Substitutions in a nanobody modeled against a GHKL domain-containing protein

The surface covered by the nanobody, on a GHKL domain-containing protein from Flavonifractor plautii, comprised one side of a helix, two strands and their adjoining loops. All structures and changes in binding described here were computed, and none was checked by experiment.

Target sequence: MFAFQFAKIIVPYQYPNELIDGGEFLNQLLYEECTELESEGFLVKQIPMFNSGYFCRLHIGDIRRSFDNIFSNLRKYADPKIPIVITEKEQQNQICVMIENYKSKQPLKTASHKIGLMTIQTLVEQNGGSVNIEHDITKFSIEILLPVMQVPDCNSDI

Starting nanobody sequence: QVQLVESGGGSVQAGGSLRLSCAASGKTSSLLLMGWFRQAPGKEREGVAALNIRGGITYYADSVKGRFTVSLDNAKNTVYLQMNSLKPEDTALYYCAAAEYVSYNPFAPEIYDYWGQGTQVTVSA

Folding the sequences together gives this model.
């Protein structure tokens, strides 16, 4: 339940590449993004990361910028009457974050939209991850995969 | 698929108490949130209380804080709503709801995946 304490966490102005607990980081990042989004009239439902100890080597600024772009797109294109669904899990040495929304506007494939998606993909891939995008007339889905570092057998003298 | 069945409704005089039950069956292991809603005639459905199943965190509408208590019996897959100090304005059809997700807005009906049929609560002056 640590992730639900609603503590305000201030990340330093500089985000070097660092080894972090990826689930805890993403839970806090998503908490911040989702509470802001809900204050603007959107609905979010979520399966958060429940377990800890999945360490990732990430440039925090890149990942935060990726999610800022994802949430900017949600503000522009998501139907606020249908909950945005966010699922976080660890599987096969990756953390998977899936974000799915229904579309509120006719899908316009603007240059700005395409550049935003390319920016997300570039930043995630620079961190060793991958991005999967699926959509149709009614729904949009983006999946972020981040590699979990192998640590020595963690029965865990650390 | 999850099925929800409410019970425990009835009539009571103001100041009285009732305990509602919501028995969940089916694939209940995927549930993360359970809530109670109510709807009076001519009014919109409103959230009353909710419970985060894994963390035990509870939520209450301001109109019922201090009077109503939501609780969970994991062994019976049953959520209870203890309603004390009942008022005529608590008269409504009470619904149990459940979701496979958590939310920061547990009183939005759109969050919930499963709904019961409702049980009537009537509070006379």
């Amino acid at each position: 339940m640590f992730a639900f304490q609603f503590a305000k966490i201030i990340v330093p102005y500089q985000y070097p590449n660092e080894l972090i607990d990826g689930g805890e980081f993403l839970n806090q990042l998503l908490y911040e993004e989702c509470t802001e989004l809900e204050s603007e009239g959107f609905l979010v439902k979520q399966i958060p990361m429940f377990n800890s100890g999945y360490f990732c080597r990430l440039h925090i600024g890149d990942i935060r910028r990726s999610f800022d772009n994802i949430f900017s797109n949600l503000r522009k294109y998501a139907d606020p009457k249908i909950p945005i669904v966010i699922t976080e899990k660890e599987q096969q040495n990756q953390i998977c974050v899936m974000i799915e929304n229904y579309k509120s506007k006719q899908p316009l494939k603007t240059a700005s939209h395409k550049i935003g998606l390319m920016t997300i993909q570039t930043l995630v891939e620079q961190n060793g991850g991958s991005v999967n995008i699926e959509h149709d007339i009614t729904k949009f889905s983006i999946e972020i995969l981040l590699p979990v570092m192998q640590v020595p057998d963690c029965n865990s003298d650390i | 698929q999850v099925q929800l069945v409410e019970s425990g409704g009835g009539s009571v005089q103001a100041g009285g108490s009732l305990r509602l039950s919501c028995a969940a069956s089916g694939k209940t292991s995927s549930l993360l949130l359970m809530g109670w809603f109510r709807q009076a005639p001519g009014k919109e459905r409103e959230g009353v209380a909710a419970l985060n199943i894994r963390g035990g965190i509870t939520y209450y509408a301001d109109s019922v804080k201090g009077r109503f208590t939501v609780s969970l019996d994991n062994a019976k897959n049953t959520v209870y709503l203890q309603m004390n100090s009942l008022k005529p304005e608590d008269t409504a059809l009470y619904y149990c709801a459940a979701a496979e997700y958590v939310s920061y807005n547990p009183f939005a009906p759109e969050i919930y995946d499963y709904w019961g049929q409702g049980t009537q609560v009537t509070v006379s002056a």

Residues are numbered sequentially along each chain, not by an antibody scheme. In the starting model, the binder's CDR3 loop lay along the target strand from Leu43 to Ile47, with a backbone hydrogen bond between binder Val102 and target Gln46. Binder Asp113 formed a salt bridge with target Lys45, while Leu32 of CDR1 and Arg54 of CDR2 met target Phe50. Each mutant was built on, and compared with, the best design so far, called the incumbent.

Owing to p.Gly55Lys, the complex was predicted to weaken. Neither glycine nor lysine at this CDR2 position touched the target consistently. A hydrogen bond appeared elsewhere, from binder Ser103 to target Glu38, but the contacts did not explain the decline. The starting design remained the incumbent.

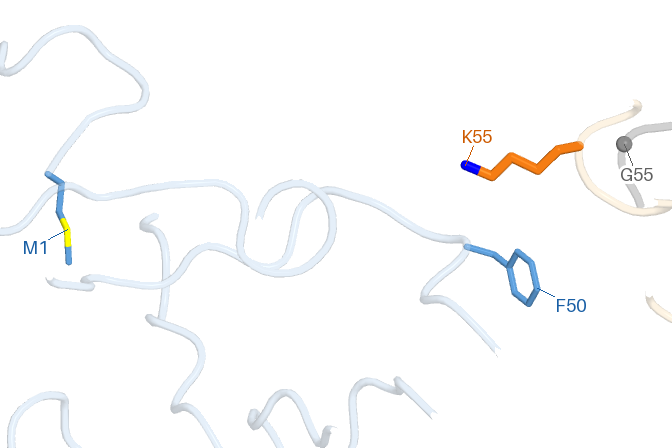
Binder p.Gly55Lys with target Met1 and Phe50; close-ups show the old side chain in gray, the new one in orange and target residues in blue. Throughout, dashed lines are the polar contacts of just the one model drawn; the description keeps to bonds found in a majority of the models.

With p.Gly55Leu, the predicted affinity of the binder for the target fell sharply. The glycine had offered no lasting contact to lose, yet the mutant could not be placed reliably on the target. Since both a charged and a hydrophobic replacement fared poorly, CDR2 may have needed the backbone freedom or small size of glycine.

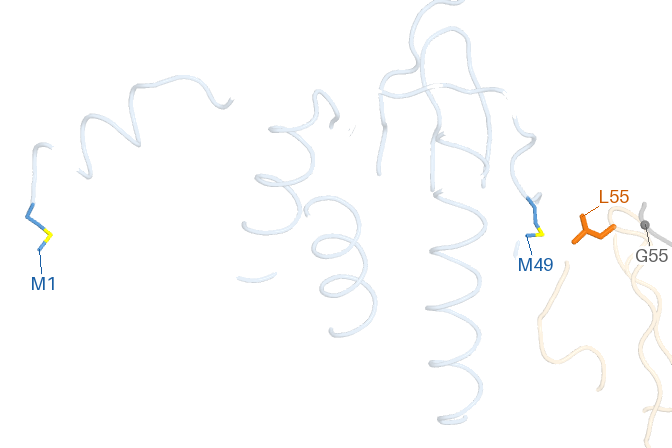
Binder p.Gly55Leu with target Met1 and Met49.

According to the model, p.Tyr104Ile likely enhanced binding. The CDR3 tyrosine had rested against Tyr31, Cys34 and Thr35 of the target helix, and isoleucine kept the same partners. A compact, branched hydrocarbon may have fitted this patch better than a long phenolic side chain. This mutant became the incumbent.

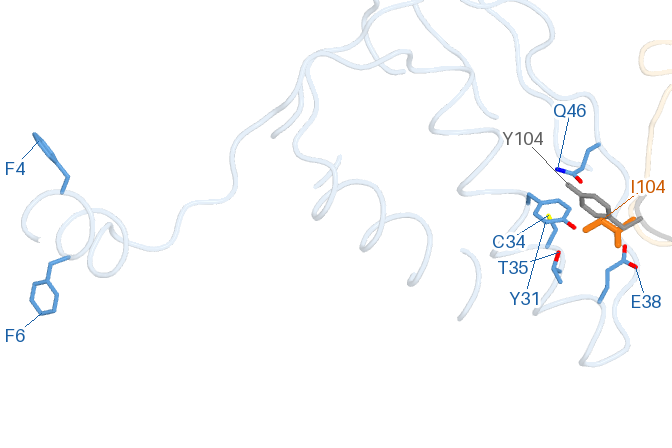
Binder p.Tyr104Ile with target Phe4, Phe6, Tyr31, Cys34, Thr35, Glu38 and Gln46.

The substitution p.Tyr101Asn appeared highly detrimental to predicted binding. Tyr101 of CDR3 had spanned target Lys45, Gln46 and Ile47 on one strand and Val85 on the other, whereas the asparagine mutant yielded no dependable complex. A short amide probably could not replace the broad face of the ring, and the tyrosine was retained.

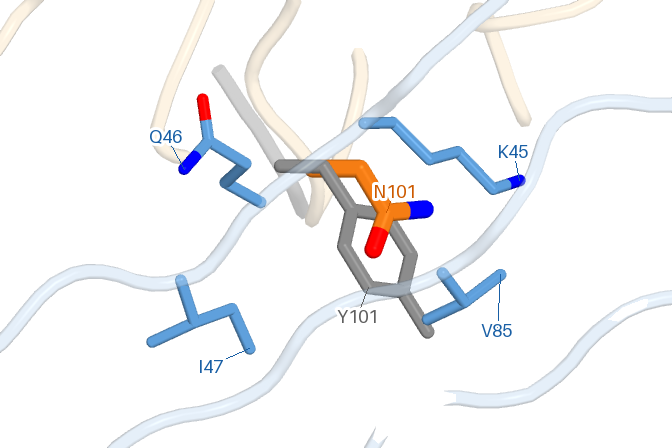
Binder p.Tyr101Asn, overlaid on the incumbent's pose, with target Lys45, Gln46, Ile47 and Val85.

As a result of p.Tyr101Phe, the modeled complex weakened greatly. Phenylalanine still lay against target Lys45, Gln46, Ile47 and Val85, so the contacts gave no account of the loss. The only chemical difference was the missing hydroxyl, which suggested that a polar group on the ring mattered, although no hydrogen bond had been identified for it.

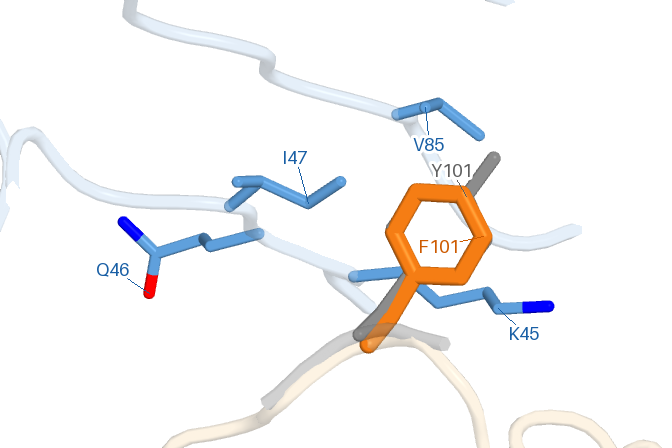
Binder p.Tyr101Phe with target Lys45, Gln46, Ile47 and Val85.

With p.Ser103Val, the expected affinity dropped steeply. The CDR3 serine had been hydrogen bonded to the backbone of target Val44, and the valine mutant had no well-defined binding mode. Valine lacks a hydroxyl and is bulkier, so it may have both removed that bond and crowded the strand. The incumbent stood.

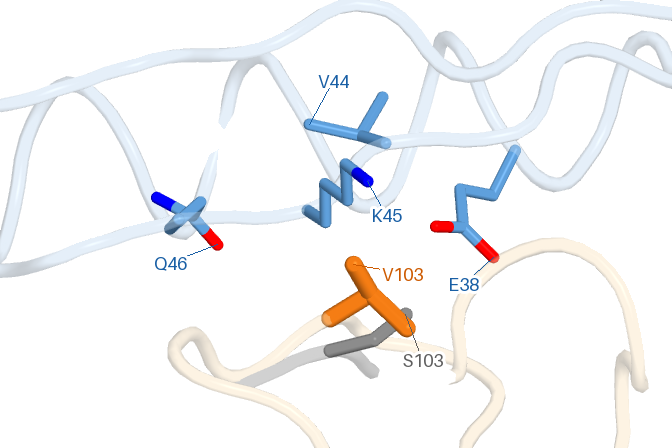
Binder p.Ser103Val, overlaid on the incumbent's pose, with target Glu38, Val44, Lys45 and Gln46.

From what the model indicated, p.Ala108Pro likely improved binding. Alanine at this CDR3 position had only grazed target Leu43, whereas proline settled against it, and the backbone of binder Asn105 gained a hydrogen bond to target Glu38. The ring plausibly added hydrophobic contact while steadying the loop. It was carried forward alongside Ile104.

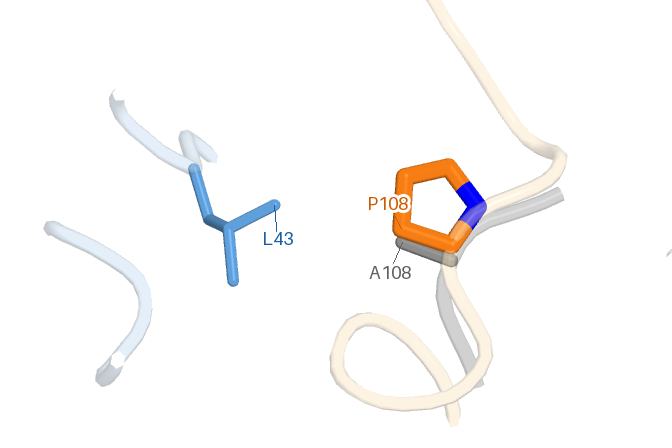
Binder p.Ala108Pro with target Leu43.

In the calculations, p.Tyr101His appeared detrimental to binding. Histidine preserved the contacts with target Lys45, Gln46 and Ile47, but its smaller ring no longer reached Val85. The setback was milder than with asparagine or phenylalanine, albeit against a newer incumbent, consistent with a preference for a side chain both aromatic and polar. Tyrosine stayed.

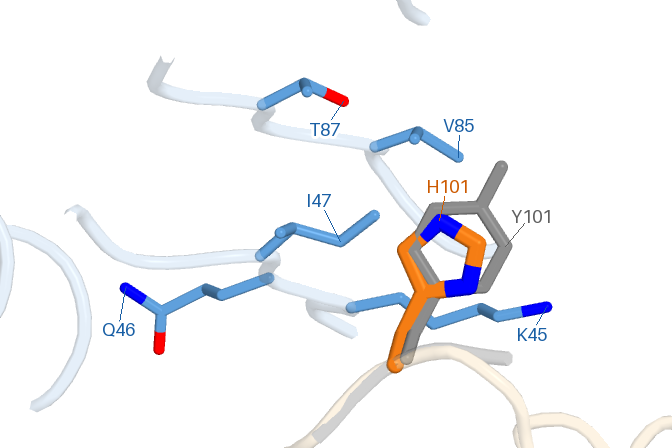
Binder p.Tyr101His with target Lys45, Gln46, Ile47, Val85 and Thr87.

Owing to p.Asn105Arg, the complex was predicted to become much weaker. Asn105 of CDR3 had bonded to target Glu38 through its backbone, which arginine could in principle also do, yet the mutant's position on the target was uncertain. The long side chain may have disturbed the loop despite the attractive charge nearby. It was not kept.

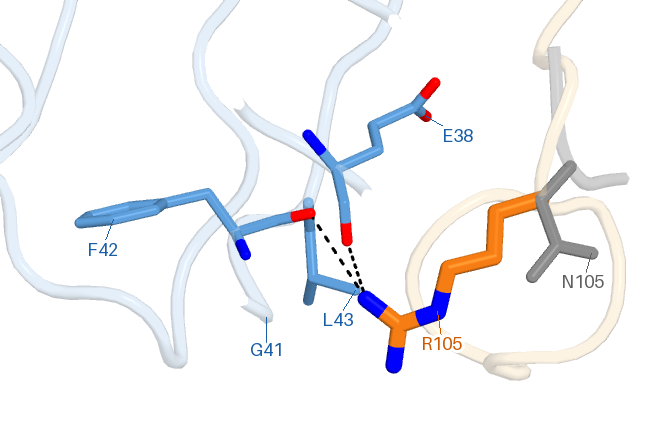
Binder p.Asn105Arg with target Glu38, Gly41, Phe42 and Leu43.

With p.Ala99Asp, the computed affinity rose. The CDR3 alanine had made no persistent contact, but aspartate lay against target Lys45 and formed a salt bridge with it. Binder Ser103 also came to touch this lysine and the backbone of Ile111 gained a hydrogen bond to it, while binder Val102 lost contact with target Pro48. Fuller pairing of the lysine's positive charge probably outweighed that loss. The new incumbent carried Asp99, Ile104 and Pro108.

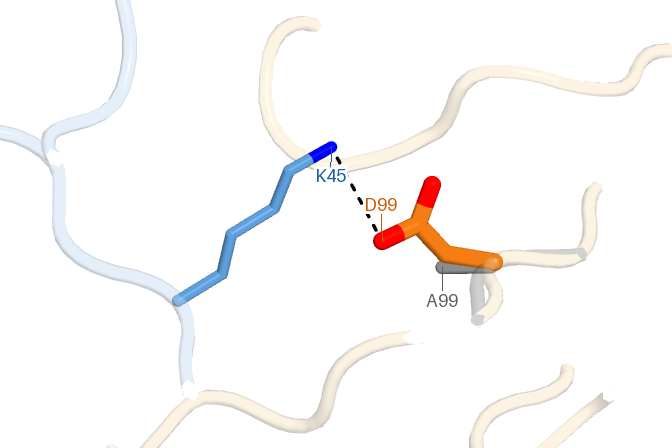
Binder p.Ala99Asp with target Lys45, the previous binder overlaid on the new pose.

The model suggested that p.Tyr101Val greatly diminished binding. Where tyrosine had covered target Lys45, Gln46, Ile47 and Val85, valine gave no credible arrangement of the complex. Being short and wholly nonpolar, it presumably supplied neither the reach nor the polar tip of tyrosine, and it was discarded.

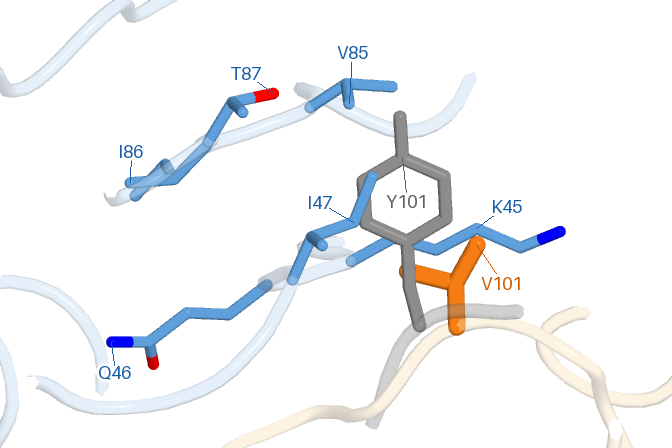
Binder p.Tyr101Val with target Lys45, Gln46, Ile47, Val85, Ile86 and Thr87.

The substitution p.Ile111Trp appeared very unfavorable for modeled binding. Ile111 of CDR3 had held target Lys45 through both close packing and a backbone hydrogen bond. With tryptophan, the nanobody could not be positioned with any assurance, possibly because the indole was too large for the space beside the lysine. The incumbent was unchanged.

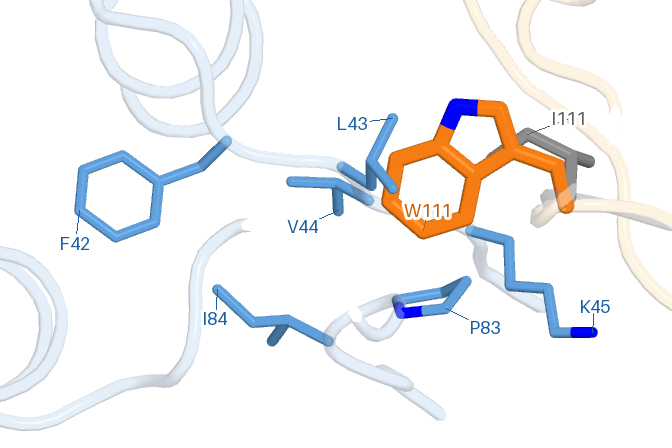
Binder p.Ile111Trp, overlaid on the incumbent's pose, with target Phe42, Leu43, Val44, Lys45, Pro83 and Ile84.

Because of p.Ile111Asp, the predicted complex weakened severely. No trustworthy model of the bound mutant emerged, even though an acid had been introduced near target Lys45. Isoleucine had probably supplied a nonpolar surface for the lysine's hydrocarbon stem, which a carboxylate could not. The benefit of negative charge thus seemed to depend on its placement.

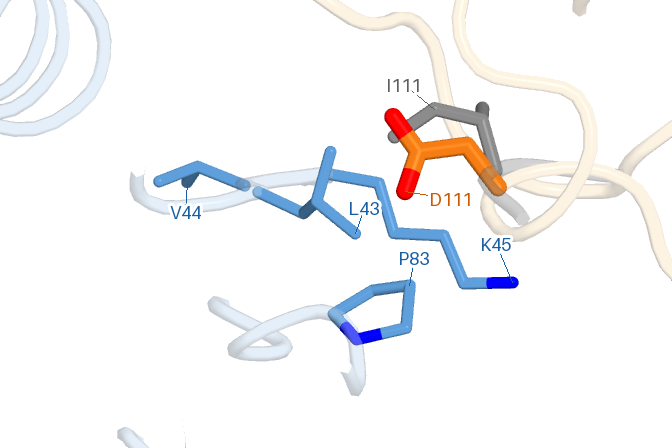
Binder p.Ile111Asp, overlaid on the incumbent's pose, with target Leu43, Val44, Lys45 and Pro83.

With p.Arg54Met, the predicted affinity fell. Both arginine and methionine at this CDR2 position leaned against target Phe50, so the contacts alone did not distinguish them. A guanidinium group can interact favorably with an aromatic ring, and that attraction may have been forfeited. Arginine was retained.

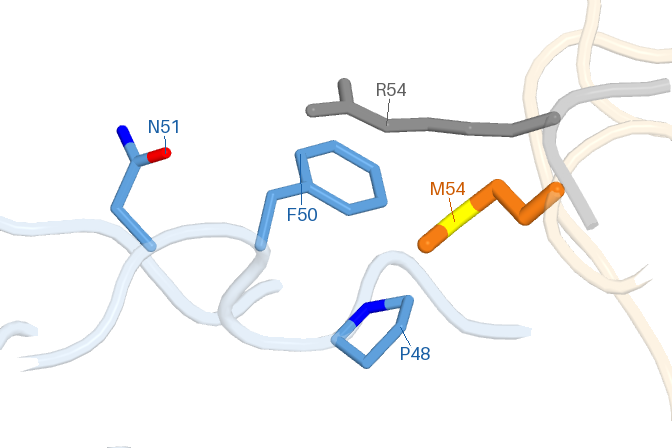
Binder p.Arg54Met with target Pro48, Phe50 and Asn51.

Judging from the model, p.Ile111Phe likely reduced binding by a wide margin. The backbone hydrogen bond to target Lys45 survived, but the packing against that lysine was lost at position 111, and also at binder Asp99 and Ser103. A new contact between binder Tyr101 and target Thr87 did not compensate. Taken with tryptophan and aspartate, this suggested that the site required the aliphatic shape of isoleucine, which was kept.

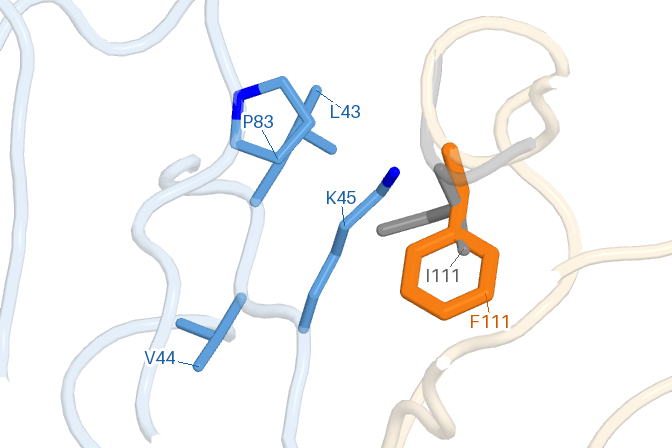
Binder p.Ile111Phe with target Leu43, Val44, Lys45 and Pro83.

The substitution p.Ser103Phe appeared strongly detrimental to predicted binding. In the incumbent, the serine had hydrogen bonded to target Glu38 and the Val44 backbone and had touched Lys45. The mutant bound in a different orientation, with phenylalanine against target Ser112, Ile115 and Gly116. As with valine, a larger side chain without a hydroxyl seemed incompatible with the original site, and the mutant was set aside.

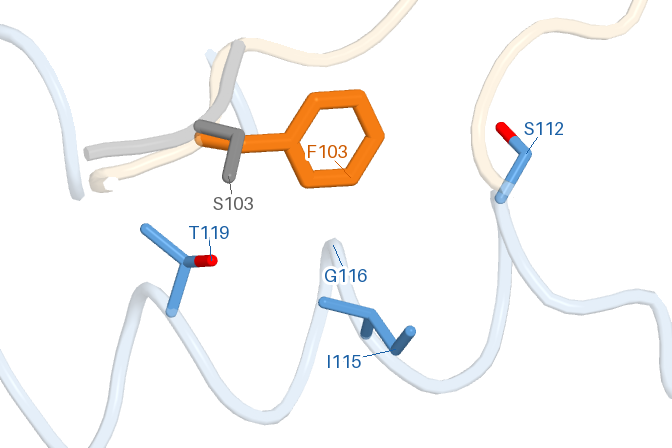
Binder p.Ser103Phe with target Ser112, Ile115, Gly116 and Thr119, the previous binder overlaid on the new pose.

The best design overall was p.Ala99Asp + p.Tyr104Ile + p.Ala108Pro. It was predicted to bind far better than the starting nanobody, and its interface was modeled with confidence.

Final nanobody sequence: QVQLVESGGGSVQAGGSLRLSCAASGKTSSLLLMGWFRQAPGKEREGVAALNIRGGITYYADSVKGRFTVSLDNAKNTVYLQMNSLKPEDTALYYCAADEYVSINPFPPEIYDYWGQGTQVTVSA

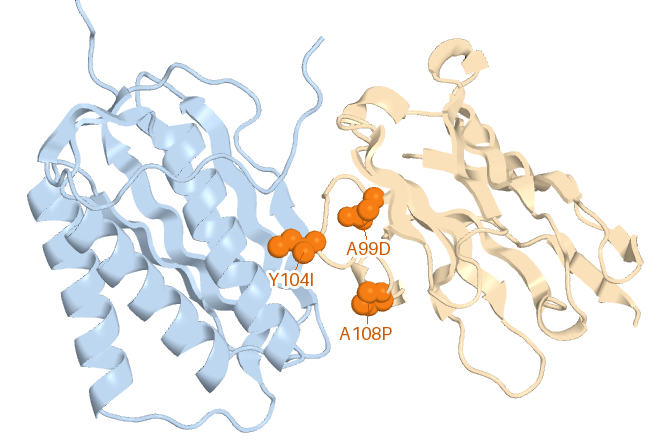
The whole final complex, with the target in pale blue, the binder in pale orange and the side chains that differ from the start as orange spheres.

The predictions favored a CDR3 fitted closely to the target strand around Lys45. That lysine was best served by acids at binder positions 99 and 113 and by isoleucine at 111. Position 101 called for tyrosine, bridging to target Val85, and position 103 for a small hydroxyl-bearing residue able to bond with target Glu38 and the Val44 backbone. Backbone hydrogen bonds from binder residues 102, 105 and 111 completed this core.

At the margins, the models preferred compact hydrophobic residues, with isoleucine at 104 against the target helix and proline at 108 against target Leu43. Arginine at 54 was preferred beside target Phe50, and glycine at 55 despite its lack of steady contact. Binder Leu32 and Glu110 also touched the target but were not varied. The predictions argued against bulkier nonpolar residues at 103, aromatic or acidic residues at 111, arginine at 105, and every replacement tried for Tyr101, even the seemingly conservative phenylalanine.